Researcher: The site on ribosomal protein L14e, from a Candidatus Bathyarchaeota archaeon, mixes exposed hydrophobic side chains with charged and polar ones. An antibody Fv has to cover the greasy patches while giving their polar neighbours partners.

The target sequence: MPRDVLRPGRICMITRGRDRGKKCVIVGVVDDSHVLVTGPKELNGVKRGRKNIIHLMPLDETVKIRVNSRDETVLAAIEKSGLKQFMTELVRIEKPR

The starting Fv: VH: QVQLQQSGAEVKKPGESLKISCEASGYTFTSYMIGWVRQMPGKGLEWMGIIDPGDSATRYSPPFQGQVTITADRSITTAYLEWSSLKASDTAMYYCARTNPKSGFLTYAPWGQGTLVTVSS VL: DIQMTQSPDSLAVSLGERATINCESSQTLRYSSSGRNYLAWYQQKPGQPPKLLISWGSTRASGVPDRFSGSGSGTSFTLTISSLQAEDVAVYYCQQTYVPPTTFGQGTRLEIK

This is the structural model for those sequences.
């Protein structure tokens, strides 16, 4: 995923590990292959943490946040965008939209 | 100049193990990912999977998940593709290729020269 | 997974004439935020590894002759060789780079008529 897509505010589906199928918001870029994401945990159980970009599938949806926004700010942005239910729904094993 | 040098051709019997190599040079090994691509005789390109040498994270295409293992050794800037038990259907040319991020994620340049693996009784 | 379908499977074109190869994806390869198309084209000559020709749907890689051009957007893409040369005999593959697993079209064999 190029940096013009994998930026703070991008919503992704997690494709590996215990959180597979859950959605997250990118909150920062760590390096060329890693980003910092959150569900946030309070919303859908996805803890704030580092992910390799090969384990993410970007979705069309975004929220407006600043780099490294706290989870409470991210949650507020999700609510303001009307995406709260969207963030809690599991993604089918299908192409991203 | 960036180069990927693959190990030589292999002739194997079914049930044998195999580990082929892809030695990288001319760039910072941990800054780019290495993918593996299969091409069966007379057939097209099939993406097998990718490794990030920086953290050893891997992703496999579904048909290859559990069928092969992709690894990397940072100390000798080398990626590997390994079978624990070869099948005749594994007969193919295998390419490693480096990601070329300026041309898009998972776009590959350069490619190794290929390793021909022949598995027959 | 995103399916990539090329047409035709094979093509014979006279030297100096125009060759056109099509590639269709099962879903869009364009992100609305960037406007970019995550589609690459490769050339594979006999006995050689693939070589990157086009990225981003339409951007020529370094050293690729001007006669190669890529066009299209979304789900439908075209590789055009404006004046076929003898050295262009190869199999051509499109590749989606939109999401893992990255997938290739089945290939189009180009021959001199």
């Amino acid at each position: 995923m190029p940096r013009d897509v994998l930026r703070p505010g991008r919503i992704c589906m997690i494709t590996r590990g215990r959180d597979r199928g859950k959605k997250c918001v990118i909150v920062g870029v760590v390096d060329d292959s890693h980003v910092l994401v959150t569900g946030p945990k309070e919303l859908n159980g996805v803890k704030r943490g580092r992910k390799n970009i090969i384990h993410l599938m970007p979705l069309d949806e975004t929220v407006k946040i600043r780099v490294n926004s706290r989870d409470e700010t991210v949650l507020a942005a999700i609510e303001k965008s009307g995406l709260k239910q969207f963030m809690t729904e599991l993604v089918r094993i299908e192409k991203p939209r | 100049q960036v180069q990927l040098q693959q190990s030589g051709a292999e002739v194997k019997k079914p049930g044998e193990s195999l580990k082929i190599s892809c030695e990288a040079s001319g760039y910072t090994f941990t800054s780019y990912m290495i993918g593996w691509v299969r091409q069966m005789p007379g057939k097209g390109l099939e993406w097998m999977g990718i490794i990030d040498p920086g953290d050893s994270a891997t992703r496999y295409s579904p048909p290859f998940q559990g069928q092969v293992t992709i690894t990397a050794d940072r100390s000798i800037t080398t990626a590997y593709l390994e079978w624990s038990s070869l099948k005749a259907s594994d007969t193919a040319m295998y390419y490693c290729a480096r990601t070329n991020p300026k041309s898009g994620f998972l776009t590959y340049a350069p490619w190794g020269q290929g390793t021909l693996v022949t598995v027959s009784s | 997974d995103i399916q990539m379908t090329q047409s035709p499977d094979s093509l014979a074109v006279s030297l100096g004439e125009r060759a056109t190869i099509n590639c269709e994806s099962s879903q869009t390869l364009r992100y609305s935020s960037s406007g970019r198309n995550y589609l690459a084209w490769y050339q594979q000559k006999p006995g050689q590894p693939p070589k990157l020709l086009i990225s981003w749907g339409s951007t020529r890689a370094s050293g690729v002759p001007d006669r190669f051009s890529g066009s299209g957007s979304g789900t439908s893409f075209t590789l055009t060789i404006s004046s076929l040369q003898a050295e262009d005999v190869a199999v051509y593959y499109c590749q989606q780079t939109y999401v893992p697993p990255t997938t290739f079209g089945q290939g189009t064999r180009l021959e001199i008529k």

Modeller: All structures and binding effects here are computed, not measured. Numbering is sequential along each chain, and binder residues are marked VH or VL. Initially, VH surrounds target I54 and hydrogen-bonds to target S33, H34 and N52, while VL covers target V5, M57 and P58 and reaches target D4 and R10. The best design so far serves as the template for each mutant.

Researcher: What happens with VH D55N, A57D and F105Y together?

Modeller: Predicted binding is reduced, so the template stays. In it, VH D55 hydrogen-bonds to target H34 and N52, VH A57 lies against target N52 and I54, and VH F105 meets target M1, I53 and I54. The mutant cannot be placed reliably, and no single substitution can be blamed.

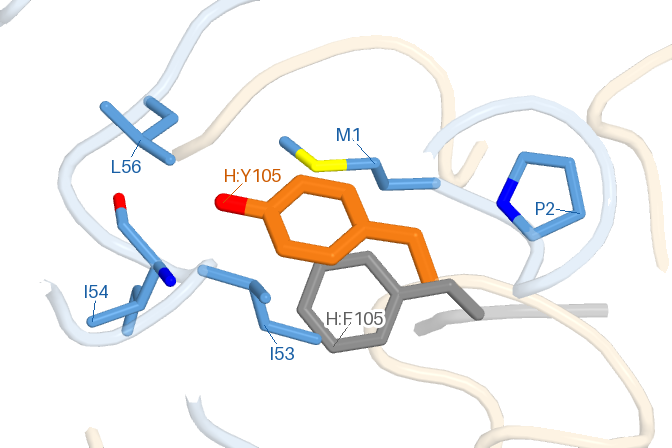
VH F105Y near target M1, I53 and I54, with the old side chain gray, the new one orange and target residues blue. These views use one predicted model apiece and draw its polar contacts as dashes; the text goes by what most predictions agree on, which may be fewer bonds.

Researcher: And VH P101R with VL P101E?

Modeller: The modelled interaction gets much stronger, and this becomes the template. The contacts do not explain it: neither proline touches the target consistently, VH R101 only grazes target M1, VL E101 finds no lasting partner, and VL W56 loses target P2. Replacing the prolines may let the loops settle differently.

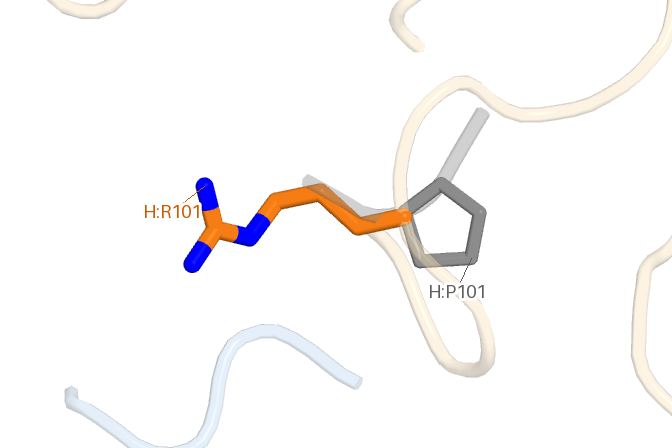
VH P101R, with no target residue near enough to draw.

Researcher: What about VL Y31I with Y38F?

Modeller: That pair comes out far behind in the prediction. Both tyrosines touch target V5, with VL Y31 hydrogen-bonding to the backbone of target P58 and VL Y38 to target D4. The mutant's placement is uncertain, but losing both hydroxyls and one ring is a plausible cost.

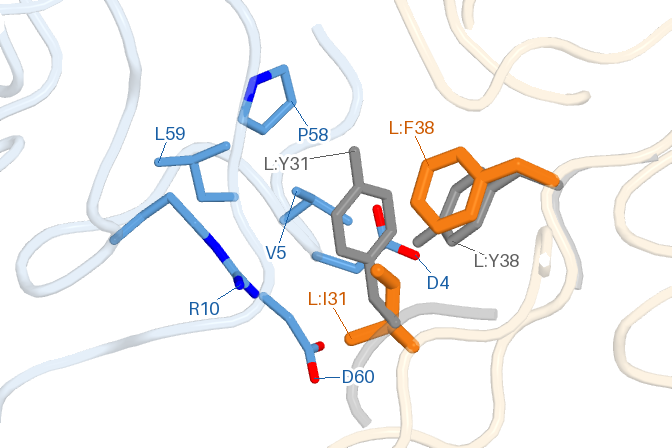
VL Y31I and Y38F laid onto the template's pose, near target D4, V5 and P58.

Researcher: How does VH M33L fare?

Modeller: It is predicted to impair binding. Methionine rests against target S33, I53 and I54, whereas leucine only brushes target S33 and I54. The shorter, branched side chain probably reaches this patch less well.

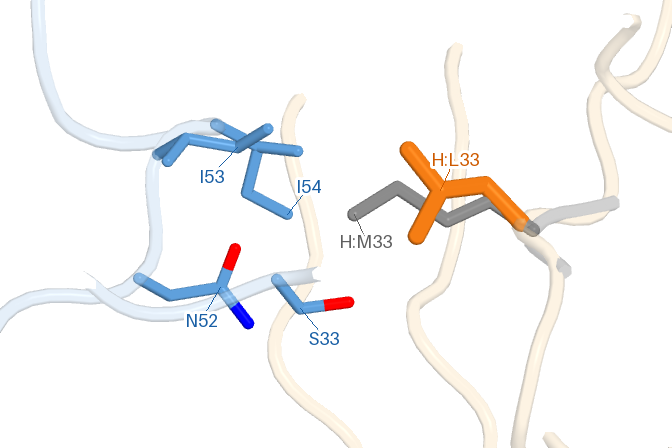
VH M33L beside target S33, I53 and I54.

Researcher: What do VH A57T and S103Y do?

Modeller: Predicted binding is much weaker. VH T57 keeps alanine's contacts and adds target H55, while VH Y103 loses serine's faint touch on target M1. Elsewhere, VH R59 gains a hydrogen bond to target T15. These contacts do not account for the loss.

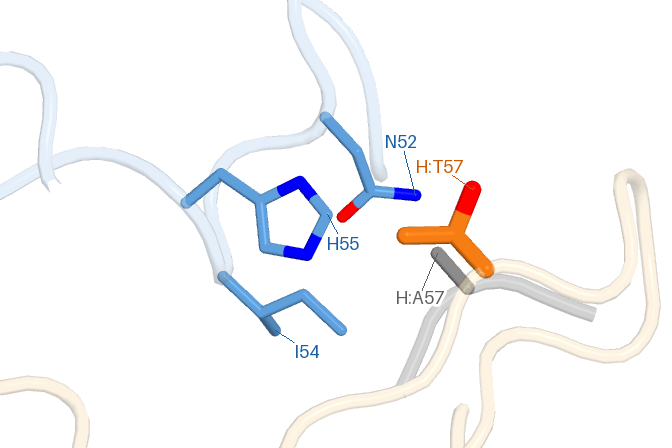
VH A57T beside target N52, I54 and H55.

Researcher: And VL Y31D, S33R and P100F?

Modeller: The modelled interaction gets far weaker. VL D31 gives up tyrosine's contacts with target V5 and P58 and sits near target D4. VL R33 trades a hydrogen bond to target R10 for a place beside target R7 and R10. Both put like charges together, suggesting repulsion. VL F100 meets target I53 and I54 instead of P58, and the binder shifts, with VH I50 and T58 losing contacts.

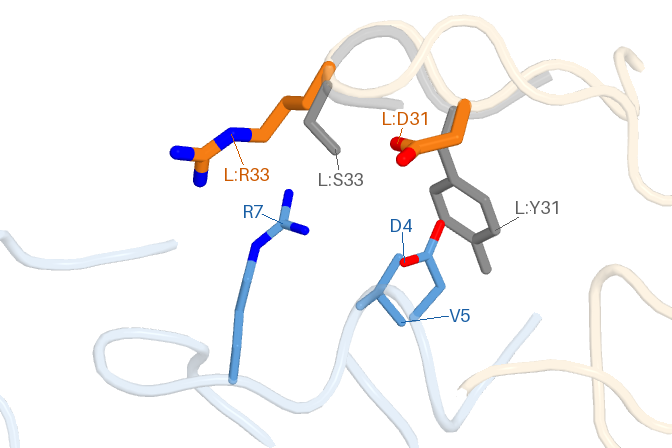
VL Y31D and S33R near target D4, V5 and R7, with the template laid onto the mutant's pose.

Researcher: What about VL V99F?

Modeller: Predicted binding is improved, and the substitution joins the template. Both side chains lie against target M57. The broader ring probably covers more of that methionine, whose sulfur-containing side chain suits an aromatic partner.

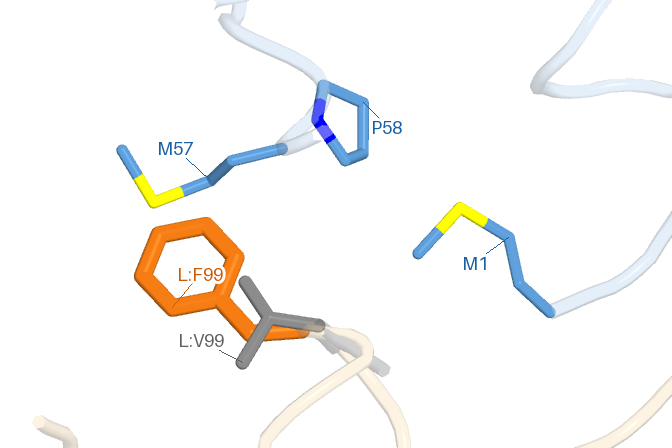
VL V99F beside target M1, M57 and P58.

Researcher: Does VH S103N matter?

Modeller: Predicted binding is essentially unchanged, so the template keeps serine. Serine skims target M1, P2, R3 and D32, and asparagine skims only target P2. Neither seems to contribute much here.

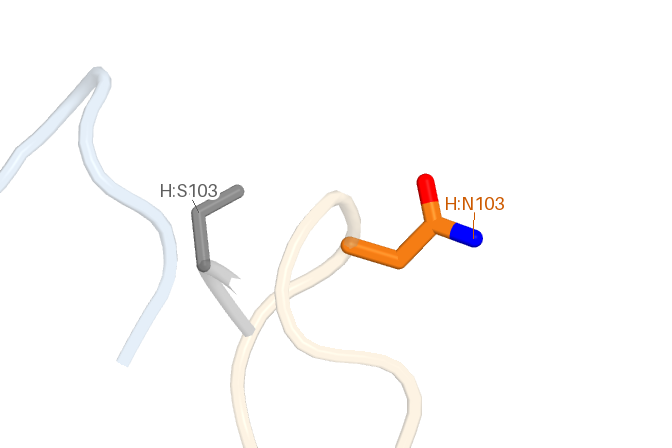
VH S103N, with the template laid onto the mutant's pose and no target residue within drawing range.

Researcher: How about VH D52N and L106I with VL S33A?

Modeller: Together they are predicted to impair binding severely. In the template, VH D52 hydrogen-bonds to target S33 and N52, VH L106 touches target M1, and VL S33 hydrogen-bonds to target R10. Disturbing polar contacts on both chains may be the cause, but there is no dependable mutant structure to confirm it.

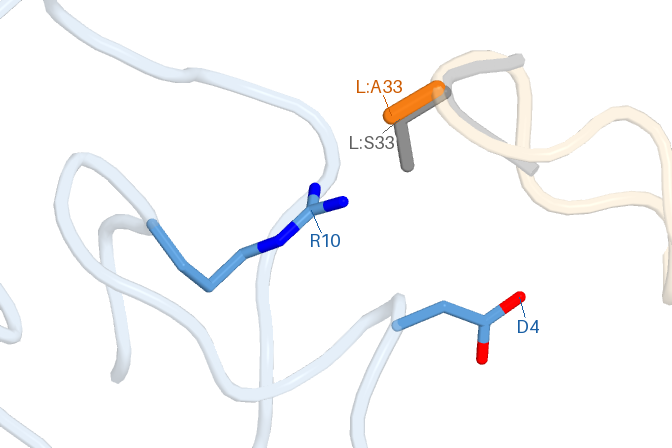
VL S33A laid onto the template's pose, near target D4 and R10.

Researcher: And VH M33F and S103N with VL G35L?

Modeller: This mutant comes out ahead in the prediction and becomes the template. VH M33 by now contacts only target I54, while VH F33 spans target S33, I53 and I54. VH N103 settles against target D32, which serine only skims, and VL S34 gains a hydrogen bond to target D4. VL position 35 has no lasting contact either way. No one substitution can take the credit.

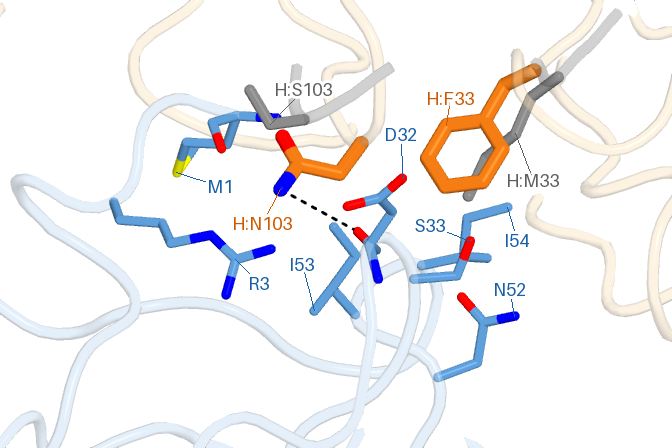
VH M33F and S103N near target D32, S33, I53 and I54.

Researcher: What does VH F105Y do alone?

Modeller: The modelled interaction stays about the same, and phenylalanine remains. Unlike in the starting design, neither ring engages the target consistently, so the added hydroxyl probably has little to affect.

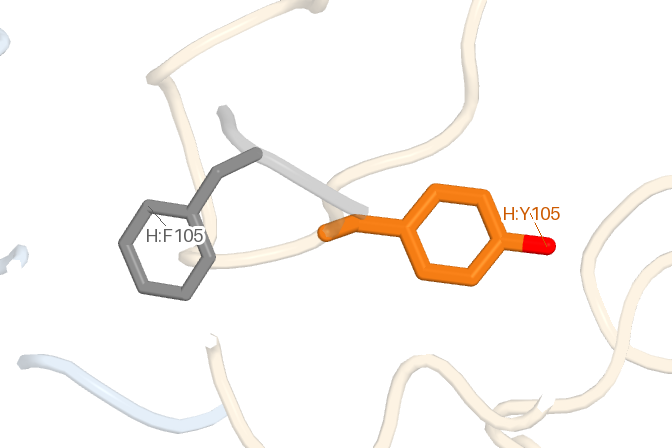
VH F105Y, with the template laid onto the mutant's pose and no target residue close enough to show.

Researcher: What about VH F33I with VL R36L?

Modeller: Predicted binding is greatly reduced. The pair removes the ring lying across target S33, I53 and I54, and an arginine lightly touching target P2 and D4. Shorter reach or the loss of positive charge near target D4 could matter, though the mutant's position is too uncertain to tell.

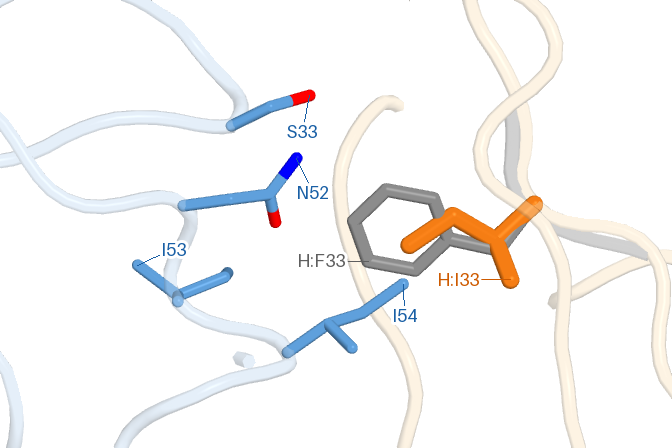
VH F33I laid onto the template's pose, near target S33, I53 and I54.

Researcher: And VH L106V?

Modeller: It comes out about level in the prediction, so leucine stays. Neither side chain keeps in contact with the target here, which may be why the smaller one is tolerated.

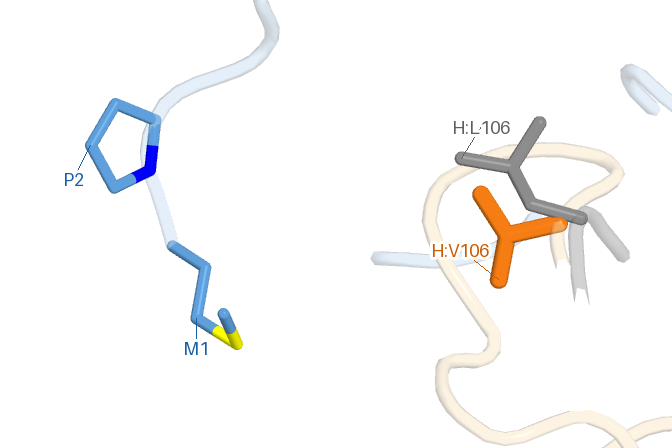
VH L106V with target M1 and P2.

Researcher: What happens on restoring methionine with VH F33M?

Modeller: Predicted binding is about the same, and the template keeps phenylalanine. Methionine retains target S33 and I54 but loses target I53. The ring alone therefore seems unlikely to explain the earlier gain from three substitutions.

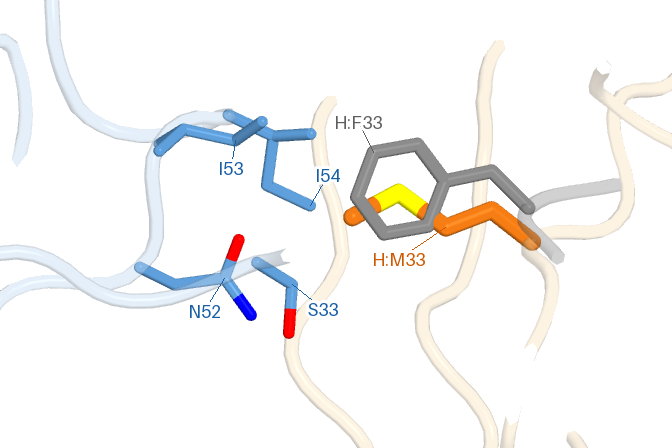
VH F33M beside target S33, I53 and I54.

Researcher: How does VL Y31D fare by itself?

Modeller: Predicted binding is far weaker. Aspartate keeps target V5 and forms salt bridges with target R7 and R10, but gives up the ring's contacts with target P58 and L59. VL S32 and S33 also lose their hydrogen bonds to target D60 and R10, respectively. The salt bridges and new contacts from VL Y98 and F99 apparently cannot replace that network.

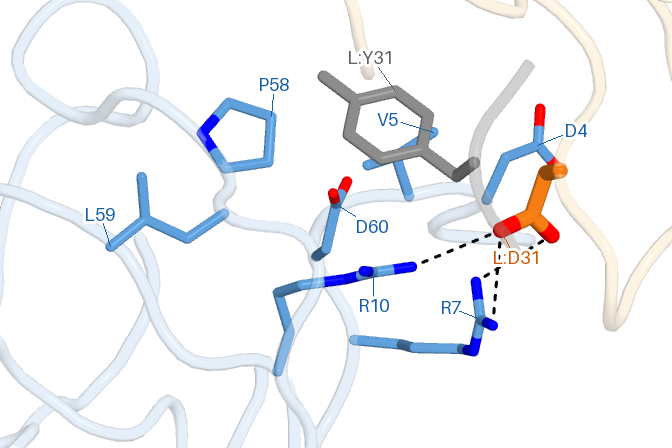
VL Y31D among target V5, R7, R10, P58, L59 and D60.

Researcher: And VL Y31H with Y38H?

Modeller: The mutant falls far behind in the prediction. VL H31 keeps target V5 and hydrogen-bonds to target R10, but loses target P58 and L59. VL H38 only grazes target D4, where tyrosine makes a hydrogen bond, and VL S32 loses its backbone bond to target D60. The smaller, more polar rings seem unable to match tyrosine's reach.

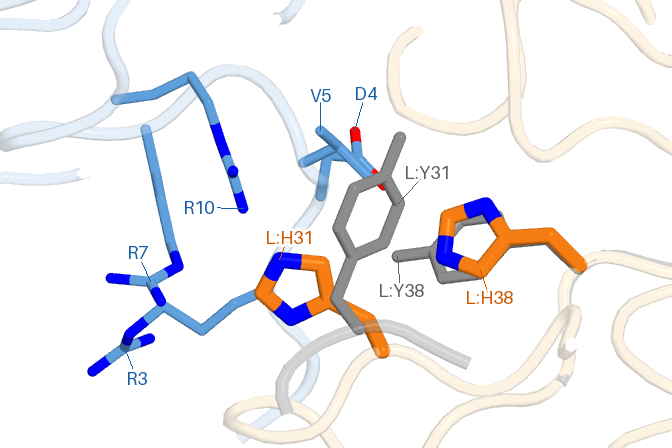
VL Y31H and Y38H near target D4, V5 and R10, with the template laid onto the mutant's pose.

Researcher: Which design is best overall?

Modeller: The one carrying VH M33F, P101R and S103N with VL G35L, V99F and P101E. Its predicted binding is much stronger than the starting design's, and its interface is modelled with confidence.

Its sequence: VH: QVQLQQSGAEVKKPGESLKISCEASGYTFTSYFIGWVRQMPGKGLEWMGIIDPGDSATRYSPPFQGQVTITADRSITTAYLEWSSLKASDTAMYYCARTNRKNGFLTYAPWGQGTLVTVSS VL: DIQMTQSPDSLAVSLGERATINCESSQTLRYSSSLRNYLAWYQQKPGQPPKLLISWGSTRASGVPDRFSGSGSGTSFTLTISSLQAEDVAVYYCQQTYFPETTFGQGTRLEIK

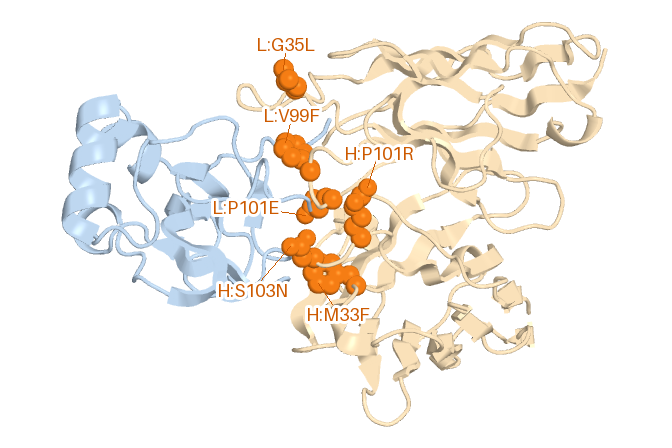
The whole complex, with the target pale blue, the binder pale orange and side chains that differ from the start as orange spheres.

Researcher: What does this target want from a binder?

Modeller: The predictions favor hydrophobic cover edged with hydrogen bonds. Around target I54, that means VH I50 and R59, plus phenylalanine or methionine rather than leucine at VH 33. Beside them, VH D52 and D55 bond to target S33, H34 and N52, next to a small VH A57.

On VL, they favor tyrosine at 31 across target V5, P58 and L59, tyrosine at 38 bonding to target D4, and phenylalanine at 99 against target M57. Serines at VL 32, 33 and 34 supply hydrogen bonds to target D60, R10 and D4. They also favor VH R101 and VL E101 together over the prolines, despite little direct contact, and tolerate conservative substitutions at VH 105 and 106.

The predictions argue against shrinking the VL tyrosines, bringing like charges together near target D4, R7 and R10, or trading the ring at VL 31 for salt bridges.